# Side-chain swaps in a minibinder against an ArsR-type protein

The target is an HTH arsR-type domain-containing protein from Sulfolobaceae.

Target sequence: MQRMMFLKEEQIKLILDPLNYKILELLINEELNPTQISQKLDIPIPTVWRRLNKLEKGGLIEVVKVTRLNNIRSKFYRAKAVYYSFPITFKVSPKDEKVKEIYERFTKILTEIYGLIGKYNTIPPGVDPIDYSVLLDVIANLEVVLEKEEEIRELLEISKKLFFSLVKADDK

Starting binder sequence: VDIQKLYEEFLDKVDAMKSPEEIRKYHNEVRPLSKSLFDKFKKEGDKENVDMVIQNFAFFSGHVSKFVPGTYKDVVDTLFN

Computed backbone of the complex, before any changes:
Amino acid sequence: MQRMMFLKEEQIKLILDPLNYKILELLINEELNPTQISQKLDIPIPTVWRRLNKLEKGGLIEVVKVTRLNNIRSKFYRAKAVYYSFPITFKVSPKDEKVKEIYERFTKILTEIYGLIGKYNTIPPGVDPIDYSVLLDVIANLEVVLEKEEEIRELLEISKKLFFSLVKADDK
Amino acid sequence: VDIQKLYEEFLDKVDAMKSPEEIRKYHNEVRPLSKSLFDKFKKEGDKENVDMVIQNFAFFSGHVSKFVPGTYKDVVDTLFN
């Protein structure tokens, strides 16, 4: 299981589905077969099968074990990663040049956060992978915010001034 | 090109290296490649792959920073300047 996966748009659509998200969350924590997932989430096995097929084809989960008892095969699944990273760039181009400039400055700050996450990418033995990953996410964000405090305050001030000037003009 | 697989190979190579000096040299080889990919996808309007290059190069540079401190800060200078 990877520590981090960078999501493509099609994978984001899969994760944003609430039931797919619940299944994925279980599979980050445990290797489970469809019957176990059905029992834990109280959903029908055919529904679990359809969701697992979509998640596997989407590259978010994988089969990690296959068991046989008599003539019955059972596939056990696991999430491919502990941490799933969303895109940091804007999907549409802002029309206003000042808005474009503000967003580029914001993107540079976010880029440094990913760098810090990469620095601590190895999970120590005996540490829960989820607790480690959550704490790392918090630390990387807070360290960059504190390191760049003056730049962030300036960017926020400029962003607010432009934002409220647009809202005020629309009210007229 | 699968950008995530490419950078996974770069990570594997760094993990096989024995000295910070060797790792720094390798990072300096990956920087112009990352810039080239970034510029290519940006010119093509391929926003998904622009994001993949930013995230993967930042992550790779962060990993390198374990051996060559401060390297993760080179990402912004490389891609955006």

All structures and binding effects described here are computed predictions, not measurements.

## Round 1: E to F at position 48, D to S at 51, Q to E at 55, A to D at 58

When these swaps enter the starting binder, our first template, predicted binding declines. In the template, D51 hydrogen-bonds to target T89, E48 rests on target K8, and Q55 and A58 lie against target Y114. The variant has no reliable pose, but placing carboxylates against an aromatic ring may be costly.

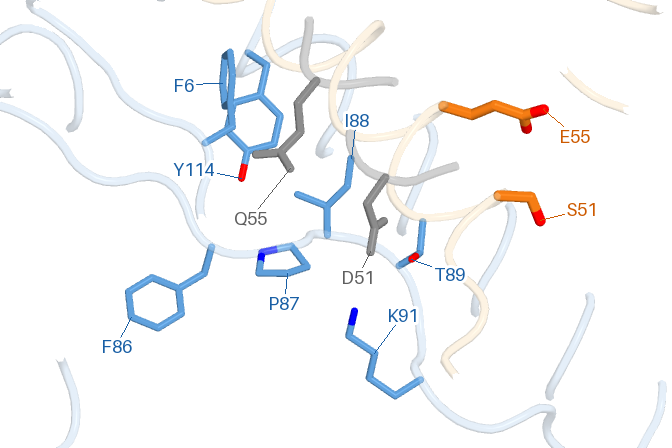
Q to E at 55 and D to S at 51, overlaid on the template's pose near target F6, T89 and Y114, with old side chains gray, new ones orange and target residues blue. These views use one predicted model apiece and draw its polar contacts as dashes; only those that persist from model to model count as bonds in the text.

## Round 2: E to I at position 8, M to F at 52, A to K at 58, K to M at 66

This variant is predicted to bind less strongly than the template. Binder E8 has no steady partner beforehand, while M52 grazes target F6, A58 meets target Y114 and K66 leans on target K119. The variant cannot be placed confidently, so the damaging swap is unidentified.

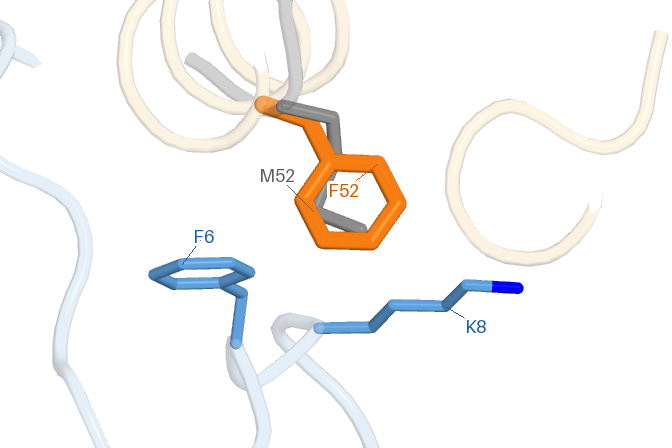
M to F at 52, overlaid on the template's pose beside target F6 and K8.

## Round 3: F to D at position 80

Under this swap, predicted affinity goes down. Binder F80, in a loop, packs against target E104 and K108, and with aspartate no dependable pose emerges. Charged residues offer greasy stems as well as charged tips, and a ring probably covers those stems better than a short acid can.

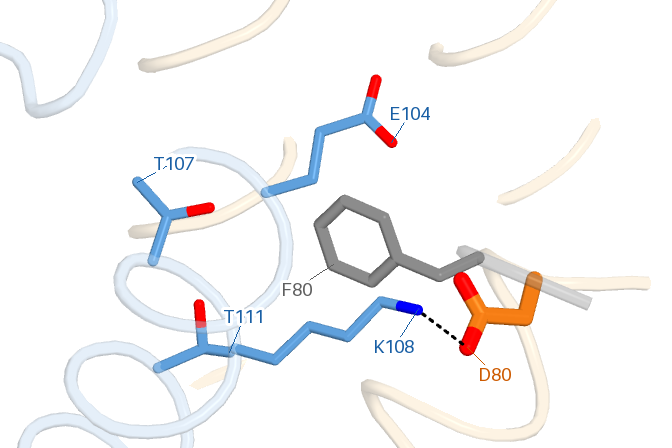
F to D at 80, with target E104, T107, K108 and T111.

## Round 4: Q to I at position 4, Q to L at 55, A to Y at 58

The modelled complex bearing these swaps is likely looser than the template's. Binder Q4 originally brushes target M5 and F6, while Q55 and A58 pack against target Y114. The new pose is uncertain, although tyrosine may simply be too large for the space alanine occupies.

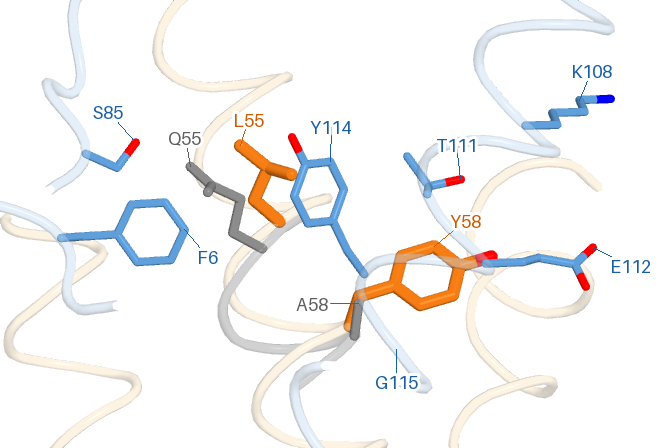
Q to L at 55 and A to Y at 58, with target F6, T111 and Y114.

## Round 5: N to F at position 56

On this prediction, the swap would make binding stronger, and the variant becomes the template. Old and new side chains both just skim target F6, so local contacts do not explain the gain. Elsewhere, binder Q4 gains hydrogen bonds to the backbone of target M4 and F6, binder Y7 packs on M4, and binder E48 escapes the like charge of target E9. The ring may act indirectly, by adjusting how the binder sits.

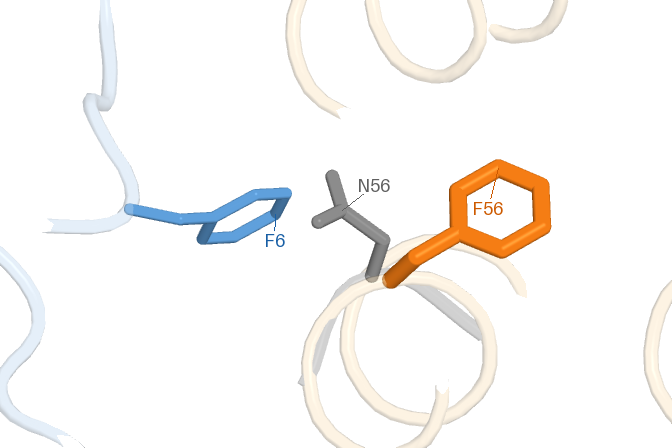
N to F at 56, beside target F6.

## Round 6: Q to V at position 4, I to V at 54, A to E at 58, Y to F at 72

Swapped into the template, these changes severely impair predicted binding, leaving no trustworthy pose. Valine cannot make binder Q4's side-chain hydrogen bonds to the target backbone, and it offers less surface than I54 to target I88 and T111. Glutamate also brings charge and bulk next to target Y114. Any of these could contribute.

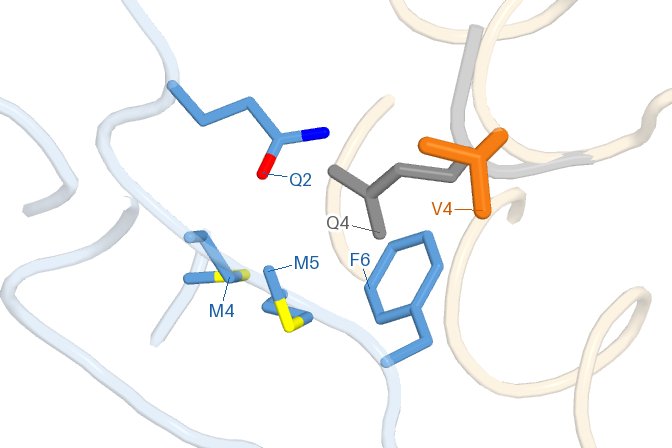
Q to V at 4, overlaid on the template's pose near target M4, M5 and F6.

## Round 7: I to F at position 3, K to Q at 66, K to D at 73, F to Q at 80

When these swaps are introduced, predicted binding declines steeply and the pose becomes unclear. Binder K66 packs on target K119 and hydrogen-bonds to N121 and T122, while binder K73 forms a salt bridge with target E147, which aspartate would repel. Removing the F80 ring, already costly in round 3, is another suspect.

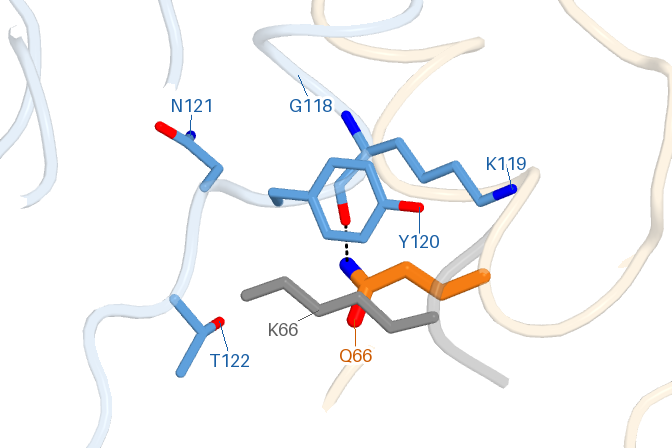
K to Q at 66, with target K119, N121 and T122.

## Round 8: I to L at position 54, F to Y at 59, H to Y at 63

This variant appears, in the prediction, to bind more strongly, and it becomes the template. Binder L54 keeps the packing on target I88 and T111. Binder Y59 still nestles among target M4, F6, Y114, I117 and G118, and its hydroxyl adds a hydrogen bond to S85. Binder Y63 gives up histidine's bond to target N121, while binder E8 gains a salt bridge with target R3. A polar tip on a well-packed ring is an attractive explanation, but no swap is isolated here.

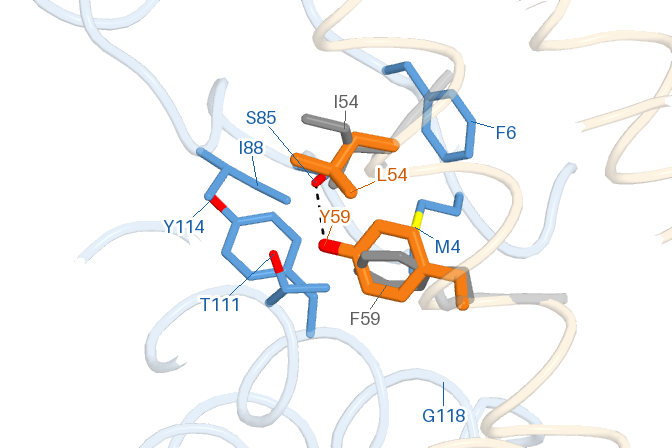
F to Y at 59 and I to L at 54, with target F6, S85, I88, T111 and Y114.

## Round 9: E to R at position 8, L to V at 11, E to L at 48, Y to M at 72

Under these swaps, computed affinity drops sharply, and no pose is convincing. Binder E8 pairs with target R3, and L11 packs against that same arginine. Reversing the charge and shortening the leucine plausibly undo this patch. Leucine at 48 also cannot keep glutamate's hydrogen bond to the backbone of target E9.

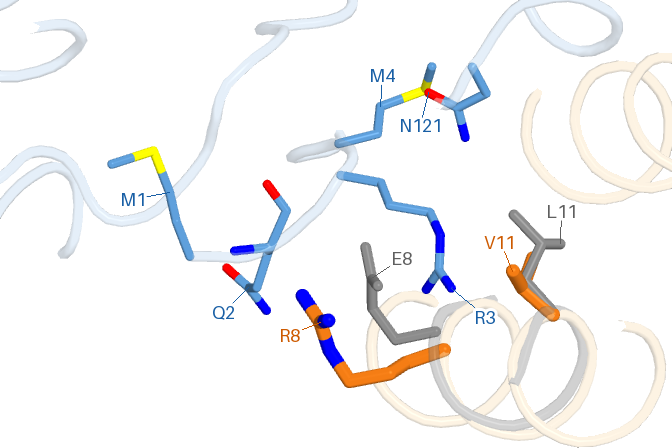
E to R at 8 and L to V at 11, overlaid on the template's pose near target Q2, R3 and M4.

## Round 10: Y to R at position 72

The predicted complex with this swap is likely tighter, so R72 joins the template. Binder Y72 makes only glancing contact with the target. Arginine forms salt bridges with target E112 and E147, hydrogen-bonds to the E112 backbone, and packs on G115 and L116. A long stem with a positive tip seems well matched to a nonpolar patch bordered by acids.

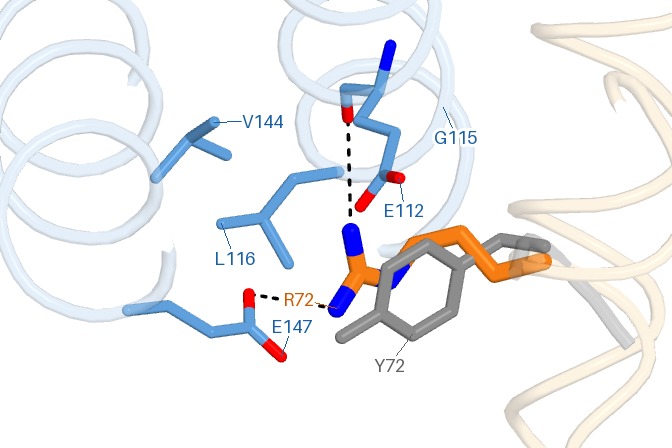
Y to R at 72, with target E112, G115, L116 and E147.

## Round 11: F to V at position 10, K to E at 40, M to L at 52, A to S at 58

On this prediction, these swaps would strengthen binding, and all pass into the template. Binder positions 10 and 40 have no steady target contact before or after. Position 52 shifts its packing from target K8 to F6, a natural partner for leucine, and binder Q55 regains F6 too. Binder S58 stays small and only lightly touches target T111, Y114 and G115. The credit cannot be divided.

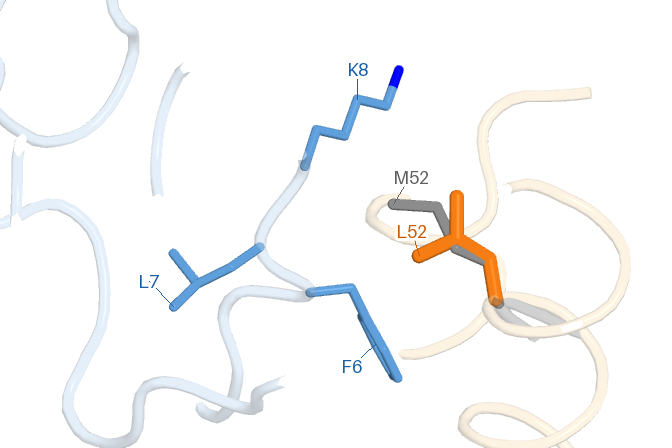
M to L at 52, with target F6, L7 and K8.

## Round 12: Q to N at position 4, D to S at 51, L to I at 54, F to Y at 80

Introduced together, these changes impair predicted binding. Binder N4 keeps the bond to the target F6 backbone but no longer reaches Q2. Binder S51 loses aspartate's hydrogen bonds to target I88 and T89, I54 loses leucine's close fit against I88 and T111, and Y80 retains target K108 but not E104. Conservative-looking swaps can thus thin an interface in several places.

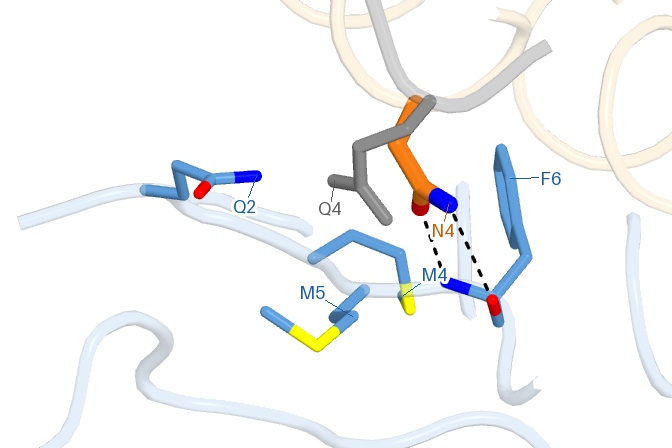
Q to N at 4, with target Q2, M5 and F6.

## Round 13: K to H at position 73

When this swap is introduced, predicted binding holds steady, and the template stays. Binder K73 by now has no stable partner, whereas histidine hydrogen-bonds to target E112. An exposed hydrogen bond may earn little because it replaces bonds to water.

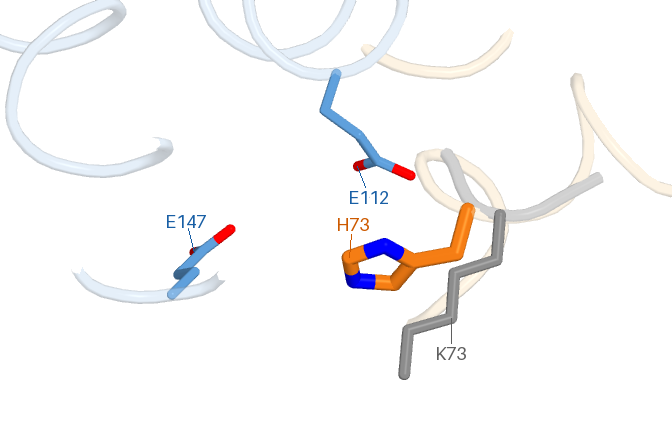
K to H at 73, with target E112 and E147.

## Round 14: Q to N at position 4, Y to H at 7, D to S at 51, G to A at 62

It seems from the prediction that this variant binds far less strongly, with no settled pose. The swaps at 4 and 51 shed contacts in round 12. In addition, binder Y7 normally packs on target M4 and F6 and bonds to N121, a span histidine may not cover. A methyl at binder position 62 might crowd target G115 and G118.

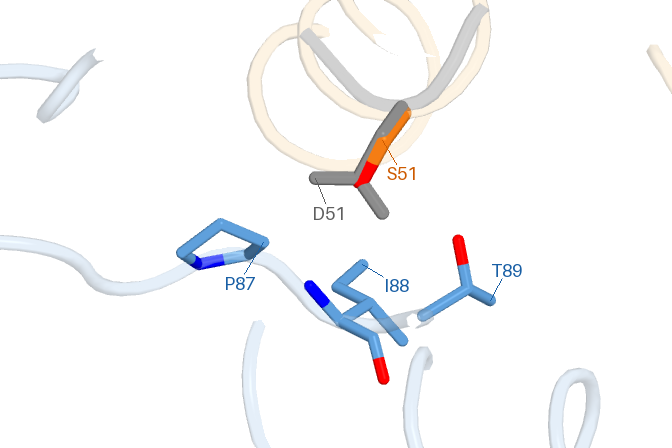
D to S at 51, overlaid on the template's pose near target P87, I88 and T89.

## Round 15: S to N at position 58

Under this swap alone, predicted affinity plunges, and the binder cannot be positioned reliably. Binder S58 lightly touches target I88, T111, Y114 and G115, which may mean little room rather than little importance. Crowding would also fit the losses in variants carrying D, K, Y or E here, though those had other swaps.

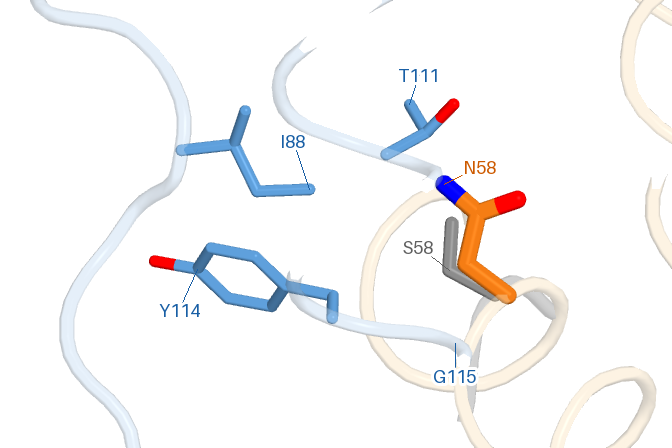
S to N at 58, with target I88, T111, Y114 and G115.

## Round 16: S to A at position 34, F to Y at 60, K to H at 73

The modelled complex bearing these swaps is likely about as tight as the template's, and they are not kept. Binder positions 34 and 60 make no steady target contact, and H73 again bonds to target E112. Binder I3 and F56 gain packing on target F6 while E8 and L11 loosen from target R3, so gains and losses may cancel.

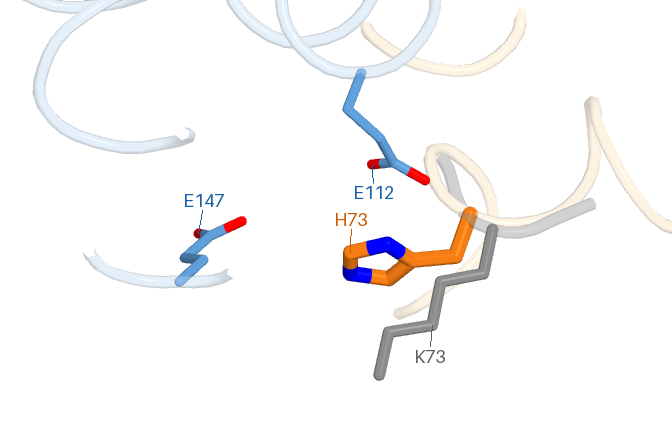
K to H at 73, with target E112 and E147.

## Round 17: K to I at position 66

On this prediction, the swap would make binding much weaker. Both side chains pack on target K119, so local contacts do not account for the loss. Farther away, binder Q4 and E8 lose hold of target Q2, suggesting a shifted pose. Variants with M or Q here also fared worse, alongside other swaps, so lysine's charge may matter.

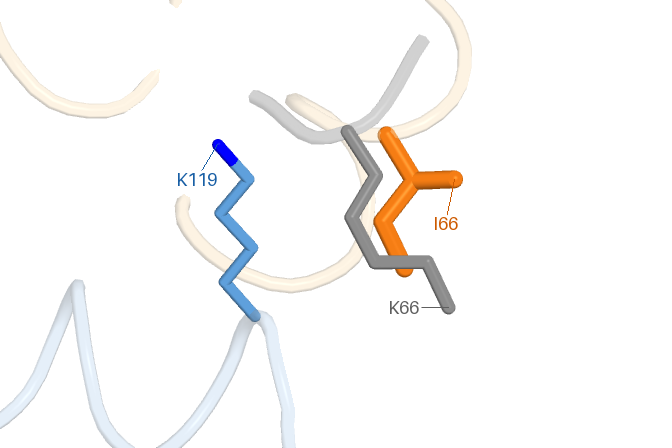
K to I at 66, beside target K119.

## Round 18: D to E at position 51, F to M at 56, S to Y at 65

Swapped into the template, these changes greatly impair predicted binding and leave the pose in doubt. Glutamate keeps binder D51's charge but may overshoot the backbone of target I88 and T89. Methionine removes the ring gained in round 5, and tyrosine adds bulk beside target K119. Their separate effects are unknown.

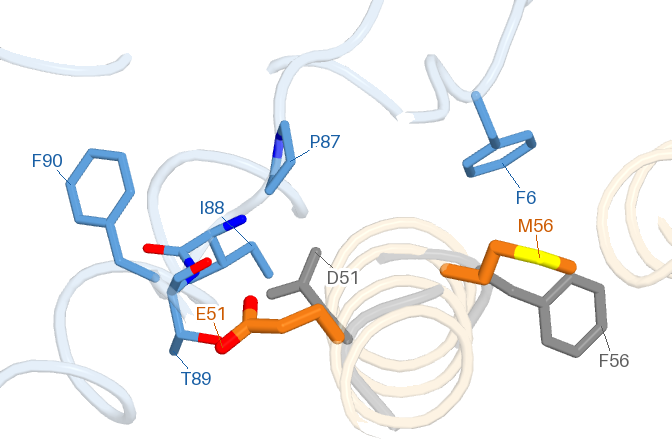
D to E at 51 and F to M at 56, overlaid on the template's pose near target F6, I88 and T89.

## The resulting design

The best design is the template from round 11, carrying the swaps of rounds 5, 8, 10 and 11. It is predicted to bind far better than the starting binder, with a confidently modelled interface.

Final binder sequence: VDIQKLYEEVLDKVDAMKSPEEIRKYHNEVRPLSKSLFDEFKKEGDKENVDLVLQFFSYFSGYVSKFVPGTRKDVVDTLFN

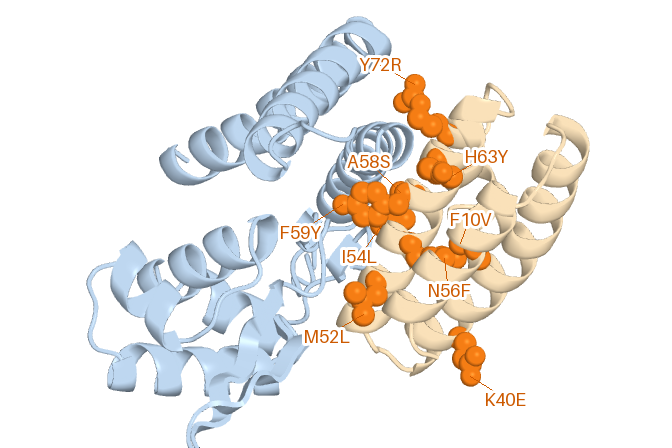
The final complex, with the target pale blue, the binder pale orange and side chains that differ from the start as orange spheres.

## What this target wants from a binder

The predictions favor a packed center on the binder's third helix: L52 against target F6, L54 against I88 and T111, and Q55 and Y59 against F6 and Y114, with their polar tips bonding to S85. Binder D51 supplies a short acid for the backbone of target I88 and T89. On the first helix, binder Q4 bonds to the target F6 backbone, Y7 covers M4 and F6, and E8, D12 and D15 offer negative charge to R3. Support for these residues comes from contacts and grouped swaps.

Single swaps give firmer evidence. They favor arginine at binder position 72, between target E112 and E147, and phenylalanine at 80, over E104 and K108. They also favor F56 and K66, for less evident reasons, while position 73 accepts lysine or histidine.

The predictions argue against anything larger than alanine or serine at binder position 58, an acid at 80 and isoleucine at 66. More tentatively, they discourage changing the length of D51, shortening Q4 or pointing a positive charge at target R3.